The starting design is an antibody Fv that sits across a largely helical patch of synaptotagmin.

Target: MIKADPYVKIHLMQNGKRLKKKKTTIKKNTLNPYYNESFSFEVPFEQIQKVQVVVTVLDYDKIGKNDAIGKVFVGYNSTGAELRHWSDMLANPRRPIAQWHTLQVEEEVDAMLAVKK

Starting design: VH: DVQLQESGPSLVKPSQTLSLTCSVTGDSFIGGLYSWIRKFPGNRLEYMGYVTYFGQTNYNPSLKSRISITRDTSKNQYYLDLNSVTTEDTATYYCANLVMDYWGQGTLVTVSA VL: DIVLTQSPATLSVTPGNSVSLSCRASQSVRTDLHWYQQKSHESPRLLIKYASQRESGIPSRFSGSGSGTDFTLSINSVETEDFGMYFCQQDGSRPWTFGGGTKLEIK

Here is the predicted structure of the unmutated complex.
């Protein structure tokens, strides 16, 4: 039986630097976690199009690094649904906007973010 | 609602710079990222690149050495400059928002001696 | 570069009949595949986004399906106003690319 205790890390990033970190609670023994959690980031107006919001889903029961189940980011240099979500948010600053995102392999996402190992 | 309109010359000589303006009206805000797309004879479309409100750009690598997309936010205008044009750059040029659900009417630019 | 291959290149149809247009990507674009219509002397019009989501104001006879590499635009009961060019477009991988188009014409 496959077990996972998933949680979600959210980083606000700019120029390869992690500026802020938030994380969800850990849901035990589930492959279908539900989080109803909300986080806010304060970003200066002139920086809003230069930042990235990086979402990493992790399995807590793992020891060591690279326990990411998957990763995705919205914001600067994203593409597809991620960039469209960011663009819609910027065009509609007082409206909540929901979007499905498909998690990608961490190494591929880190290459797009230009994060050094 | 956003409205876009291309303007500029319809004829450009080879080796010159093709320069176009996109004028944007309507609900334009910080998230107004704007694109240039061109359609060649024979119905082939090419995405050229975009510019953000703060001037950040992303270009199609096939054009990177020749293309420049800029903006003047006080005039709500965005610009395309394509250097060193050839007859192969003859196309209808469109401006559009980033997600391409609003398009200008397009302007035919012919590159000919 | 991701190549989008549309087939058929031309599709002749009698109004009232249904058709399907194919778009095949050279590698996966997940669901980051969009469909545009362009009629003569008009600008492209977004029909379907994210493979299957109909854009606001688009008639319900248009629908999209697929993911990964194989995508289909379906038009149920074609109307005379539907004749024109149809393009798929991907933004899943840079550079963003369009397919070569399918011309829908009256039989």
């Amino acid at each position: 039986m496959i077990k996972a205790d998933p949680y979600v890390k959210i980083h606000l990033m700019q120029n390869g630097k992690r500026l802020k970190k938030k994380k969800t609670t850990i849901k035990k023994n589930t492959l279908n976690p539900y989080y109803n959690e909300s986080f806010s980031f304060e970003v200066p107006f002139e920086q809003i199009q230069k930042v990235q919001v990086v979402v990493t889903v992790l399995d807590y029961d793992k020891i060591g690094k690279n326990d990411a189940i998957g990763k995705v980011f919205v914001g600067y240099n994203s593409t597809g649904a991620e960039l469209r979500h960011w663009s819609d948010m910027l065009a509609n600053p007082r409206r909540p906007i929901a979007q499905w995102h498909t998690l990608q392999v961490e190494e591929e996402v880190d290459a797009m973010l230009a994060v050094k190992k | 609602d956003v409205q876009l309109q291309e303007s500029g010359p319809s004829l450009v000589k080879p080796s010159q710079t093709l320069s176009l303006t996109c004028s944007v009206t309507g609900d334009s805000f910080i998230g107004g990222l704007y694109s240039w797309i061109r359609k060649f004879p024979g119905n082939r479309l090419e995405y050229m690149g975009y510019v953000t409100y703060f001037g950040q750009t992303n270009y199609n690598p096939s054009l990177k050495s020749r293309i420049s997309i800029t903006r003047d936010t006080s005039k709500n205008q965005y610009y395309l400059d394509l250097n060193s044009v050839t007859t192969e750059d003859t196309a209808t040029y469109y401006c559009a928002n980033l997600v391409m659900d609003y398009w200008g009417q397009g302007t035919l630019v012919t590159v000919s001696a | 570069d991701i190549v989008l291959t549309q087939s058929p290149a031309t599709l002749s149809v009698t109004p009232g009949n249904s058709v399907s247009l194919s778009c095949r990507a050279s590698q996966s674009v997940r669901t980051d595949l969009h469909w545009y219509q362009q009629k003569s002397h008009e600008s492209p019009r977004l029909l379907i986004k994210y493979a299957s989501q109909r854009e606001s104001g688009i008639p319900s006879r248009f629908s999209g399906s697929g993911s990964g590499t194989d995508f289909t635009l379906s038009i149920n009961s074609v109307e005379t106003e539907d004749f024109g060019m149809y393009f798929c477009q991907q933004d899943g991988s840079r550079p963003w690319t369009f397919g070569g188009g399918t011309k829908l014409e009256i039989k």

Numbering runs sequentially along each chain. CDR-H2 covers target Phe45 and Gln49, CDR-H3 meets target Leu83 and Arg84, and VL makes mostly polar contacts between target Asn77 and Arg84. Every structure and outcome here is computed, with nothing measured at the bench. Each mutant is compared with the template, meaning the best design so far.

## VH Gln56 and VL Gly92

VH Gln56 rests on target Tyr76, and VL Gly92 grazes target Thr79. True or false: swapping Gln56 to Ser and Gly92 to Leu boosts predicted affinity? False; it stays level. Ser56 lets go of the target while the Leu92 backbone hydrogen-bonds to Thr79, perhaps an even trade.

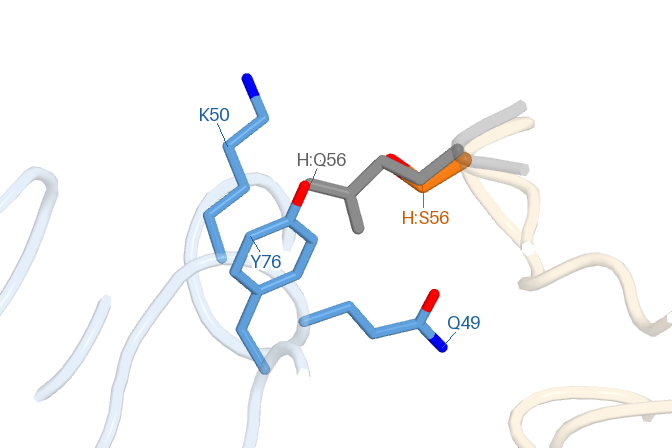
VH Gln56 to Ser, with the old side chain gray, the new one orange, and target Gln49, Lys50 and Tyr76 blue. In every panel, a dashed line is a polar contact in that particular model; the discussion ignores those that don't recur across predictions.

## VH Phe29

VH Phe29 has no lasting target contact. Is Phe29 to Leu predicted to improve on the template? No, they are roughly equal. Leucine finds no partner either, which probably explains the tie.

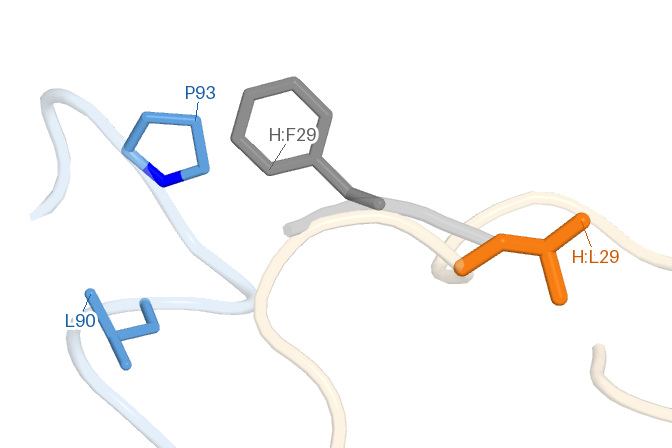
VH Phe29 to Leu, with target Leu90 and Pro93.

## VH Tyr53

VH Tyr53 hydrogen-bonds to target Gln49 through its backbone. How does Tyr53 to Pro change modelled affinity? It probably leaves it unchanged. Proline only brushes Gln49, so that bond seems dispensable here.

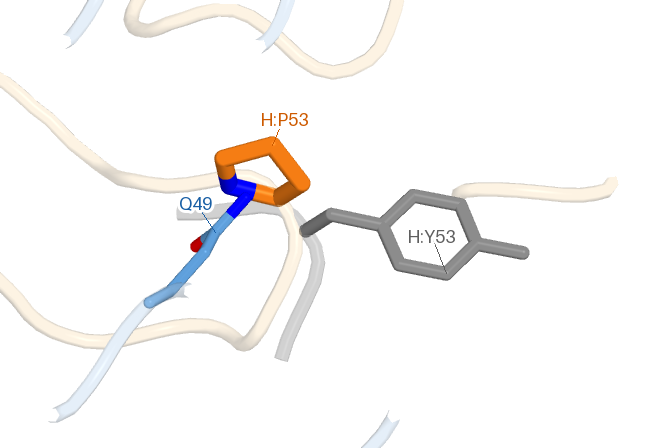
VH Tyr53 to Pro, with target Gln49.

## VL Asp32

VL Asp32 lies against target Gly80 and hydrogen-bonds to the Ala81 backbone, close to the similarly charged Glu82. Does Asp32 to Ser retain less predicted affinity than the template? Yes, it retains less. The hydrogen bond goes, as does the salt bridge from VL Arg30 to target Glu82. Aspartate's reach apparently outweighs any repulsion.

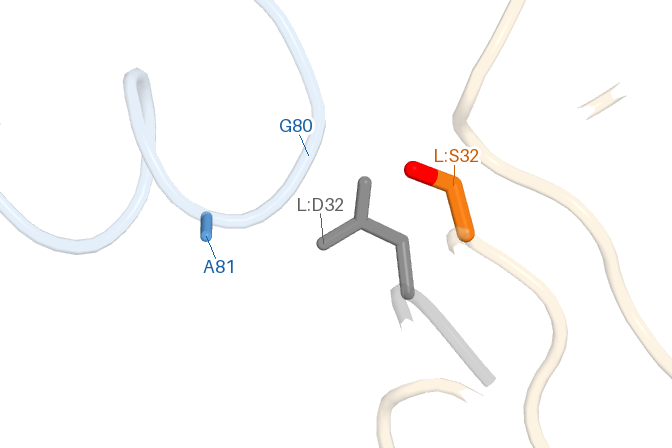
VL Asp32 to Ser, with target Gly80 and Ala81.

## VH Leu98 and Met100

VH Leu98 touches target Leu83, while VH Met100 has no stable contact. True or false: Leu98 to Gly with Met100 to Leu boosts predicted affinity? True, it goes up, and this mutant becomes the template. Neither new residue holds the target, but VH Leu33 now meets Leu83. Removing bulk may let the loops settle differently, though neither swap can be credited alone.

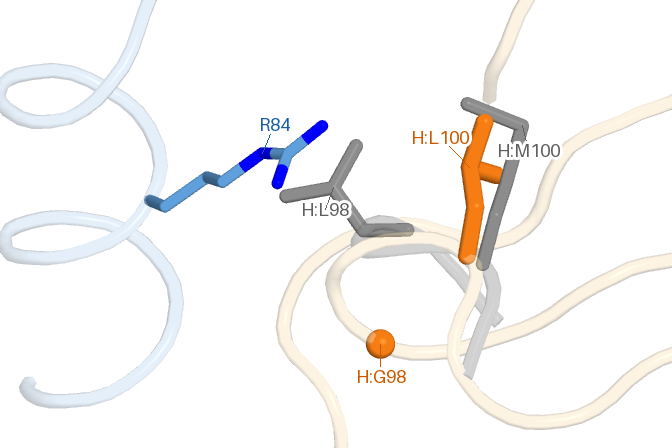
VH Leu98 to Gly and Met100 to Leu, with target Arg84 and the old binder laid onto the new pose.

## VH Phe54 and VL Arg30

VH Phe54 nestles among target Phe45, Ile48, Gln49 and Leu90. VL Arg30 pairs with target Glu82 and hydrogen-bonds to Thr102 and Gln104. Is Phe54 to Gln with Arg30 to His a predicted improvement? No, a large step backward. Gln54 loses Leu90, and His30 keeps only Gln104. A polar group in a greasy patch and a missing salt bridge could both contribute.

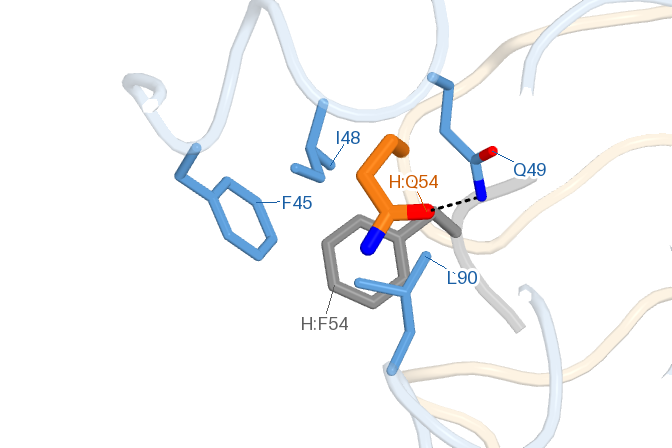
VH Phe54 to Gln, with target Phe45, Ile48, Gln49 and Leu90.

## VH Gln56

VH Gln56 now touches target Gln49 and hydrogen-bonds to its backbone. How does Gln56 to Val change computed affinity? Probably very little. Valine keeps the contact without the bond, suggesting that the bond adds little.

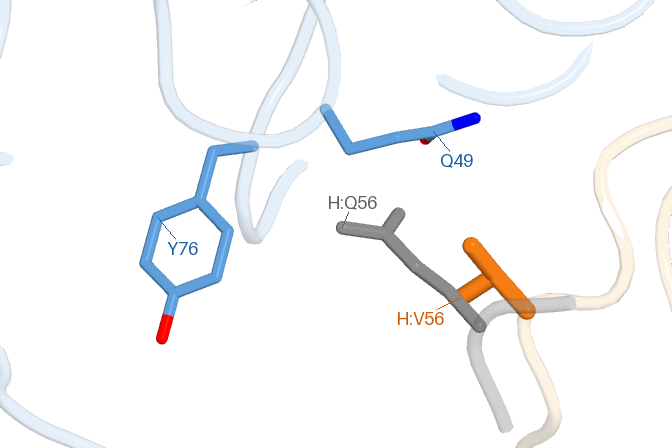
VH Gln56 to Val, with target Gln49 and Tyr76.

## VL Asp32 and Tyr50

VL Asp32 holds target Gly80 and Ala81, and VL Tyr50 also leans on Ala81. Does Asp32 to Leu with Tyr50 to Met retain less predicted affinity? Yes, far less. The binder cannot be placed reliably, so its contacts are unknown. Leucine's inability to replace aspartate's hydrogen bond is one plausible factor.

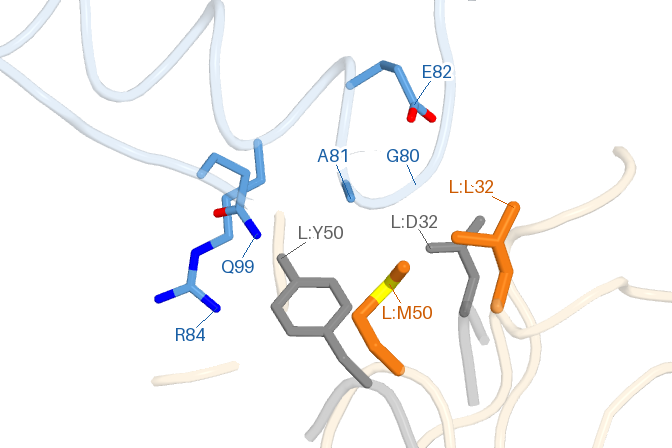
VL Asp32 to Leu and Tyr50 to Met, with target Gly80, Ala81, Glu82, Arg84 and Gln99.

## VH Leu33 and VL Thr31

VH Leu33 contacts target Leu83 and Ser87, while VL Thr31 has no regular partner. True or false: Leu33 to Val with Thr31 to Arg boosts expected affinity? False; it stays level. Val33 keeps Leu83, and Arg31 merely skims target Thr102. A smaller hydrophobic side chain seems sufficient against Leu83.

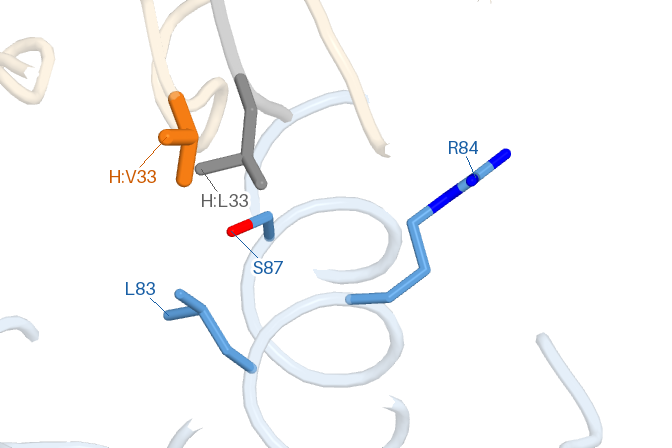
VH Leu33 to Val, with target Leu83, Arg84 and Ser87.

## VH Ile30

VH Ile30 rests on target Ala91, and its backbone bonds to target Asn92. Is Ile30 to Leu predicted to beat the template? Yes, it is an improvement, and the swap carries forward. Leu30 keeps only the backbone bond, but VH Phe29 gains target Ile97 and VL Asp91 settles against target Gly80. Moving the side chain's branch away from the backbone may help CDR-H1 fit.

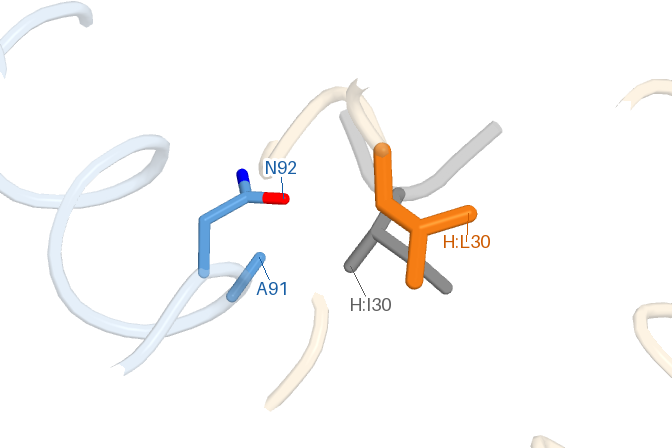
VH Ile30 to Leu, with target Ala91 and Asn92.

## VL Gly92

VL Gly92 just reaches target Thr79. How does Gly92 to Ser change predicted affinity? It probably lowers it. Serine touches Thr79 just as lightly, while VH Phe29 loses target Asp88, Asn92 and Ile97. The local contacts don't explain this, and leucine was tolerated here in an earlier pair.

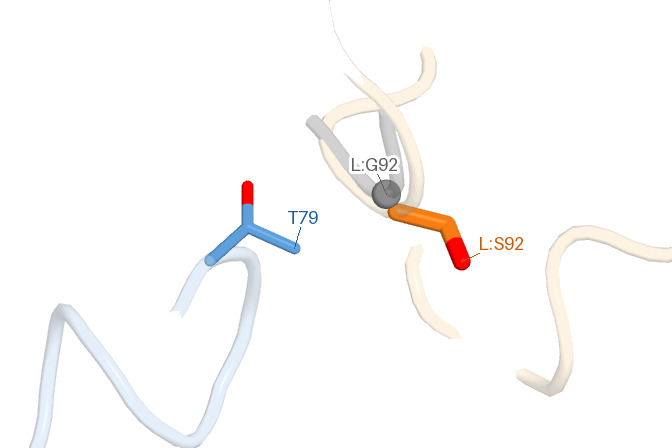
VL Gly92 to Ser, with target Thr79.

## VH Thr52 and VL Tyr50

VH Thr52 grazes target Ser87, and VL Tyr50 lies on target Ala81. Does Thr52 to Ser with Tyr50 to Leu retain less modelled affinity? No, about the same. Leu50 touches target Ala81 and Arg84. The pose shifts, and VH Phe29 trades its partners for target Phe45 and Leu90, which may compensate.

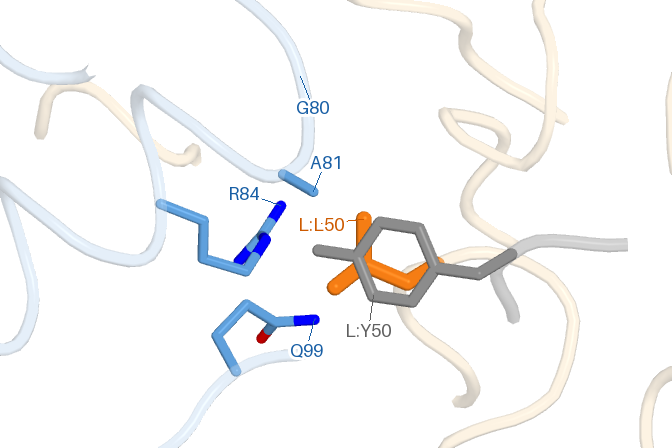
VL Tyr50 to Leu, with target Gly80, Ala81, Arg84 and Gln99.

## VH Thr52

The template still has VH Thr52 brushing target Ser87. True or false: Thr52 to Ser alone boosts predicted affinity? False; it stays level. Serine makes no lasting contact, so threonine's extra methyl group probably contributes little.

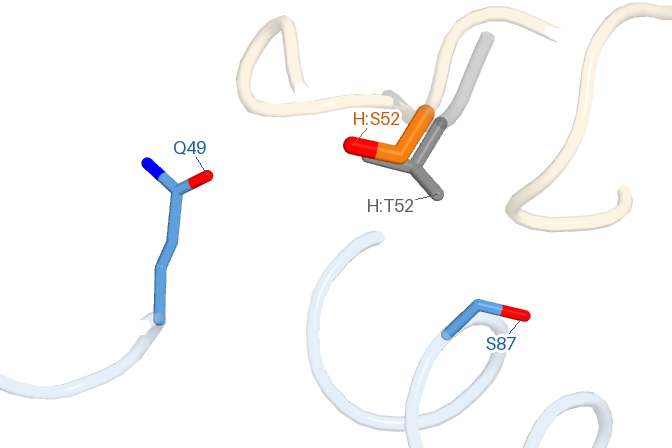
VH Thr52 to Ser, with target Gln49 and Ser87.

## VH Gln56 revisited

VH Gln56 sits against target Gln49. Is Gln56 to Ile a predicted improvement? No, a step backward. Isoleucine keeps Gln49 and adds target Tyr76, but VH Phe29 loses its contacts. Serine and valine were tolerated on earlier templates, so this rearrangement is a likelier cause than the loss of glutamine itself.

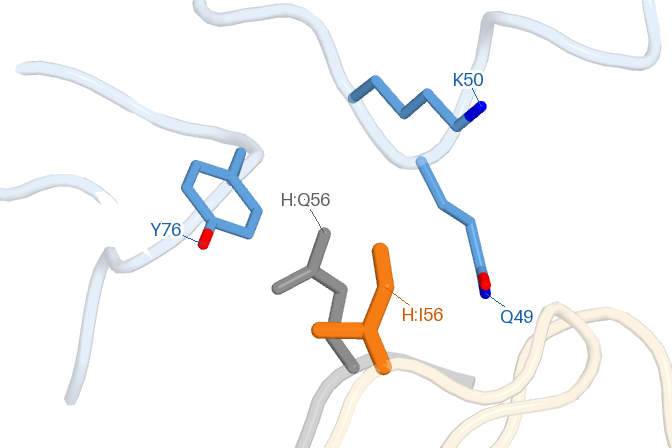
VH Gln56 to Ile, with target Gln49, Lys50 and Tyr76 and the old binder laid onto the new pose.

## VH Val99

VH Val99 presses against target Arg84. How does Val99 to Glu change computed affinity? It probably lowers it. Glutamate forms a salt bridge with Arg84, but VH Asp101 loses its own, and VL Asp32 releases target Gly80 and Ala81. The new charge seems to displace an existing partner and unsettle nearby contacts.

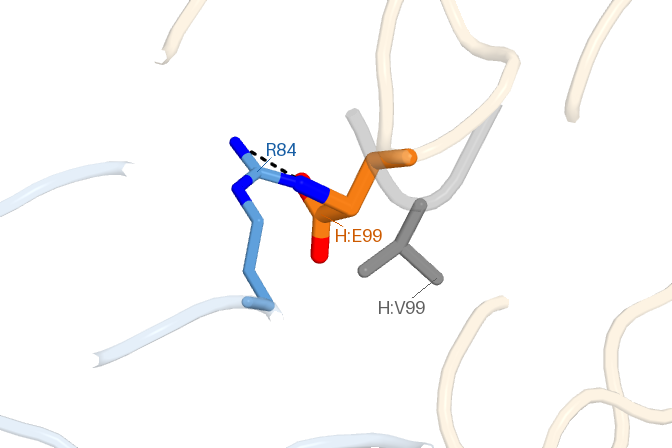
VH Val99 to Glu, with target Arg84.

## VH Leu30 and Tyr50

The VH Leu30 backbone bonds to target Asn92, and VH Tyr50 covers target Leu83. Does Leu30 to Tyr with Tyr50 to Ile retain less predicted affinity? Yes, much less. In a shifted pose, Tyr30 reaches target Phe45, Leu90 and Pro93, while Ile50 and VH Phe29 lose their partners. Either the added ring or the removed one could be responsible.

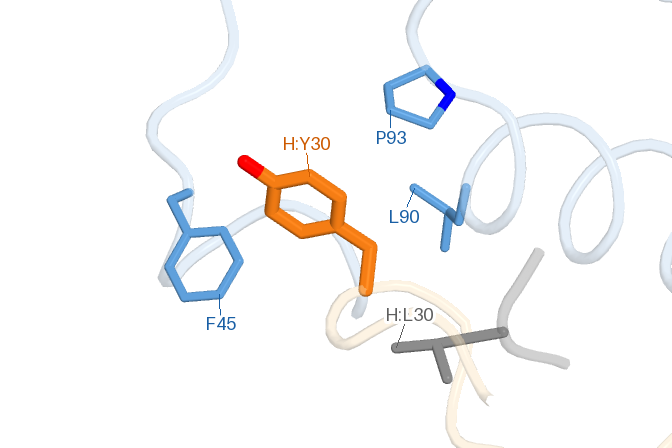
VH Leu30 to Tyr, with target Phe45, Leu90 and Pro93 and the old binder laid onto the new pose.

## VH Gly32 and VL Arg94

The VH Gly32 backbone bonds to target Asp88, and VL Arg94 bonds to the backbone of target Ser78. True or false: Gly32 to Ser with Arg94 to Leu boosts expected affinity? False; it falls sharply. Both bonds give way to glancing contacts, and VH Leu30 loses target Asn92. The missing hydrogen bonds probably matter, but the swaps cannot be separated.

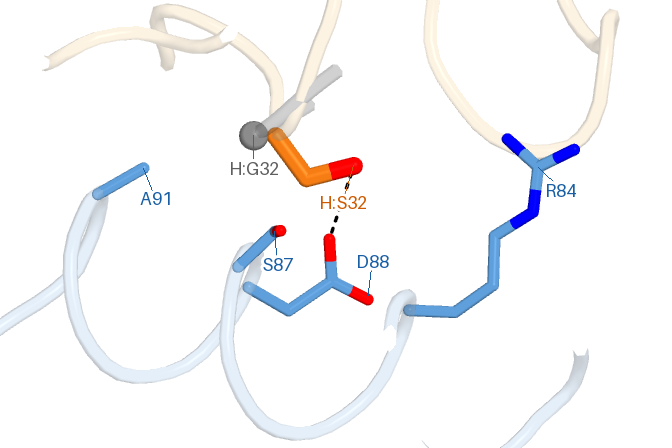
VH Gly32 to Ser, with target Arg84, Ser87, Asp88 and Ala91.

## VH Leu33

VH Leu33 lies against target Leu83. Is Leu33 to Asn predicted to improve on the template? No, it is a step backward. Asparagine only skims target Leu83 and Ser87, and VH Phe29 loses its contacts. Given that valine was tolerated, this spot appears to need a hydrophobic side chain.

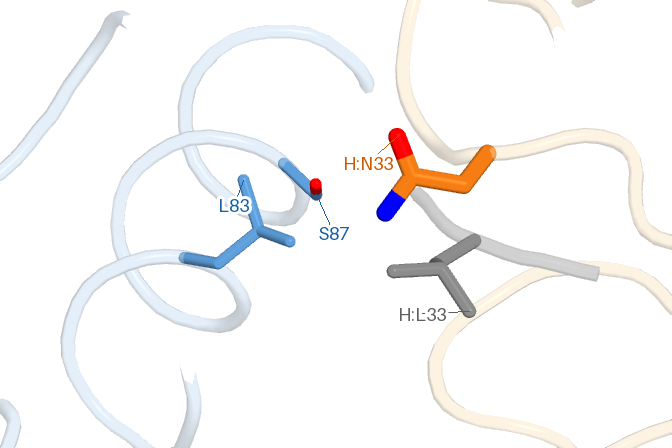
VH Leu33 to Asn, with target Leu83 and Ser87.

## What this target wants

The best design carries VH Ile30 to Leu, Leu98 to Gly and Met100 to Leu. It is predicted to bind far better than the start, with moderate confidence in the modelled interface.

Final design: VH: DVQLQESGPSLVKPSQTLSLTCSVTGDSFLGGLYSWIRKFPGNRLEYMGYVTYFGQTNYNPSLKSRISITRDTSKNQYYLDLNSVTTEDTATYYCANGVLDYWGQGTLVTVSA VL: DIVLTQSPATLSVTPGNSVSLSCRASQSVRTDLHWYQQKSHESPRLLIKYASQRESGIPSRFSGSGSGTDFTLSINSVETEDFGMYFCQQDGSRPWTFGGGTKLEIK

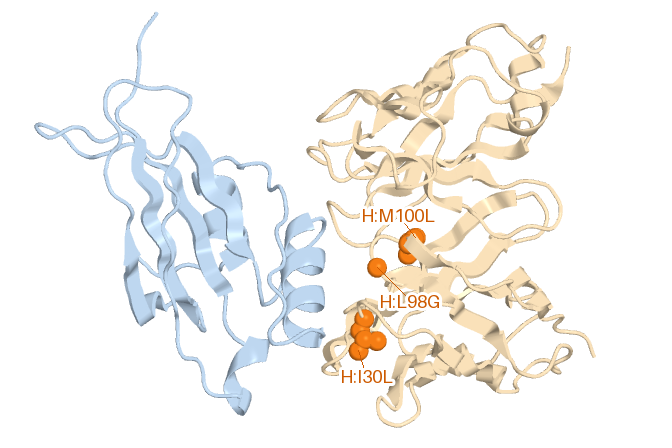
The final complex, with the target pale blue, the binder pale orange and the side chains that differ from the start as orange spheres.

The predictions favor hydrophobic cover in two places: VH Leu33, VH Tyr50 and VL Trp96 around target Leu83, and VH Phe54 against target Phe45, Ile48 and Leu90. They also favor CDR-H1 lying along target Asp88, Asn92 and Ile97, held by the VH Phe29 ring and the backbones of VH Leu30 and Gly32, with the Gly98 and Leu100 pair kept in CDR-H3.

On the polar side, the clearest preference is for VL Asp32 at the target Ala81 backbone. The favored design also pairs VL Arg30 with target Glu82, VL Arg94 with target Ser78, and VH Asp101 with target Arg84, though none of these is tested alone.

The predictions argue against asparagine at VH 33, isoleucine at VH 56, a competing acid at VH 99, and serine at VL 32 or 92. A new contact at one position can come at the expense of others, so judge each swap across the whole interface.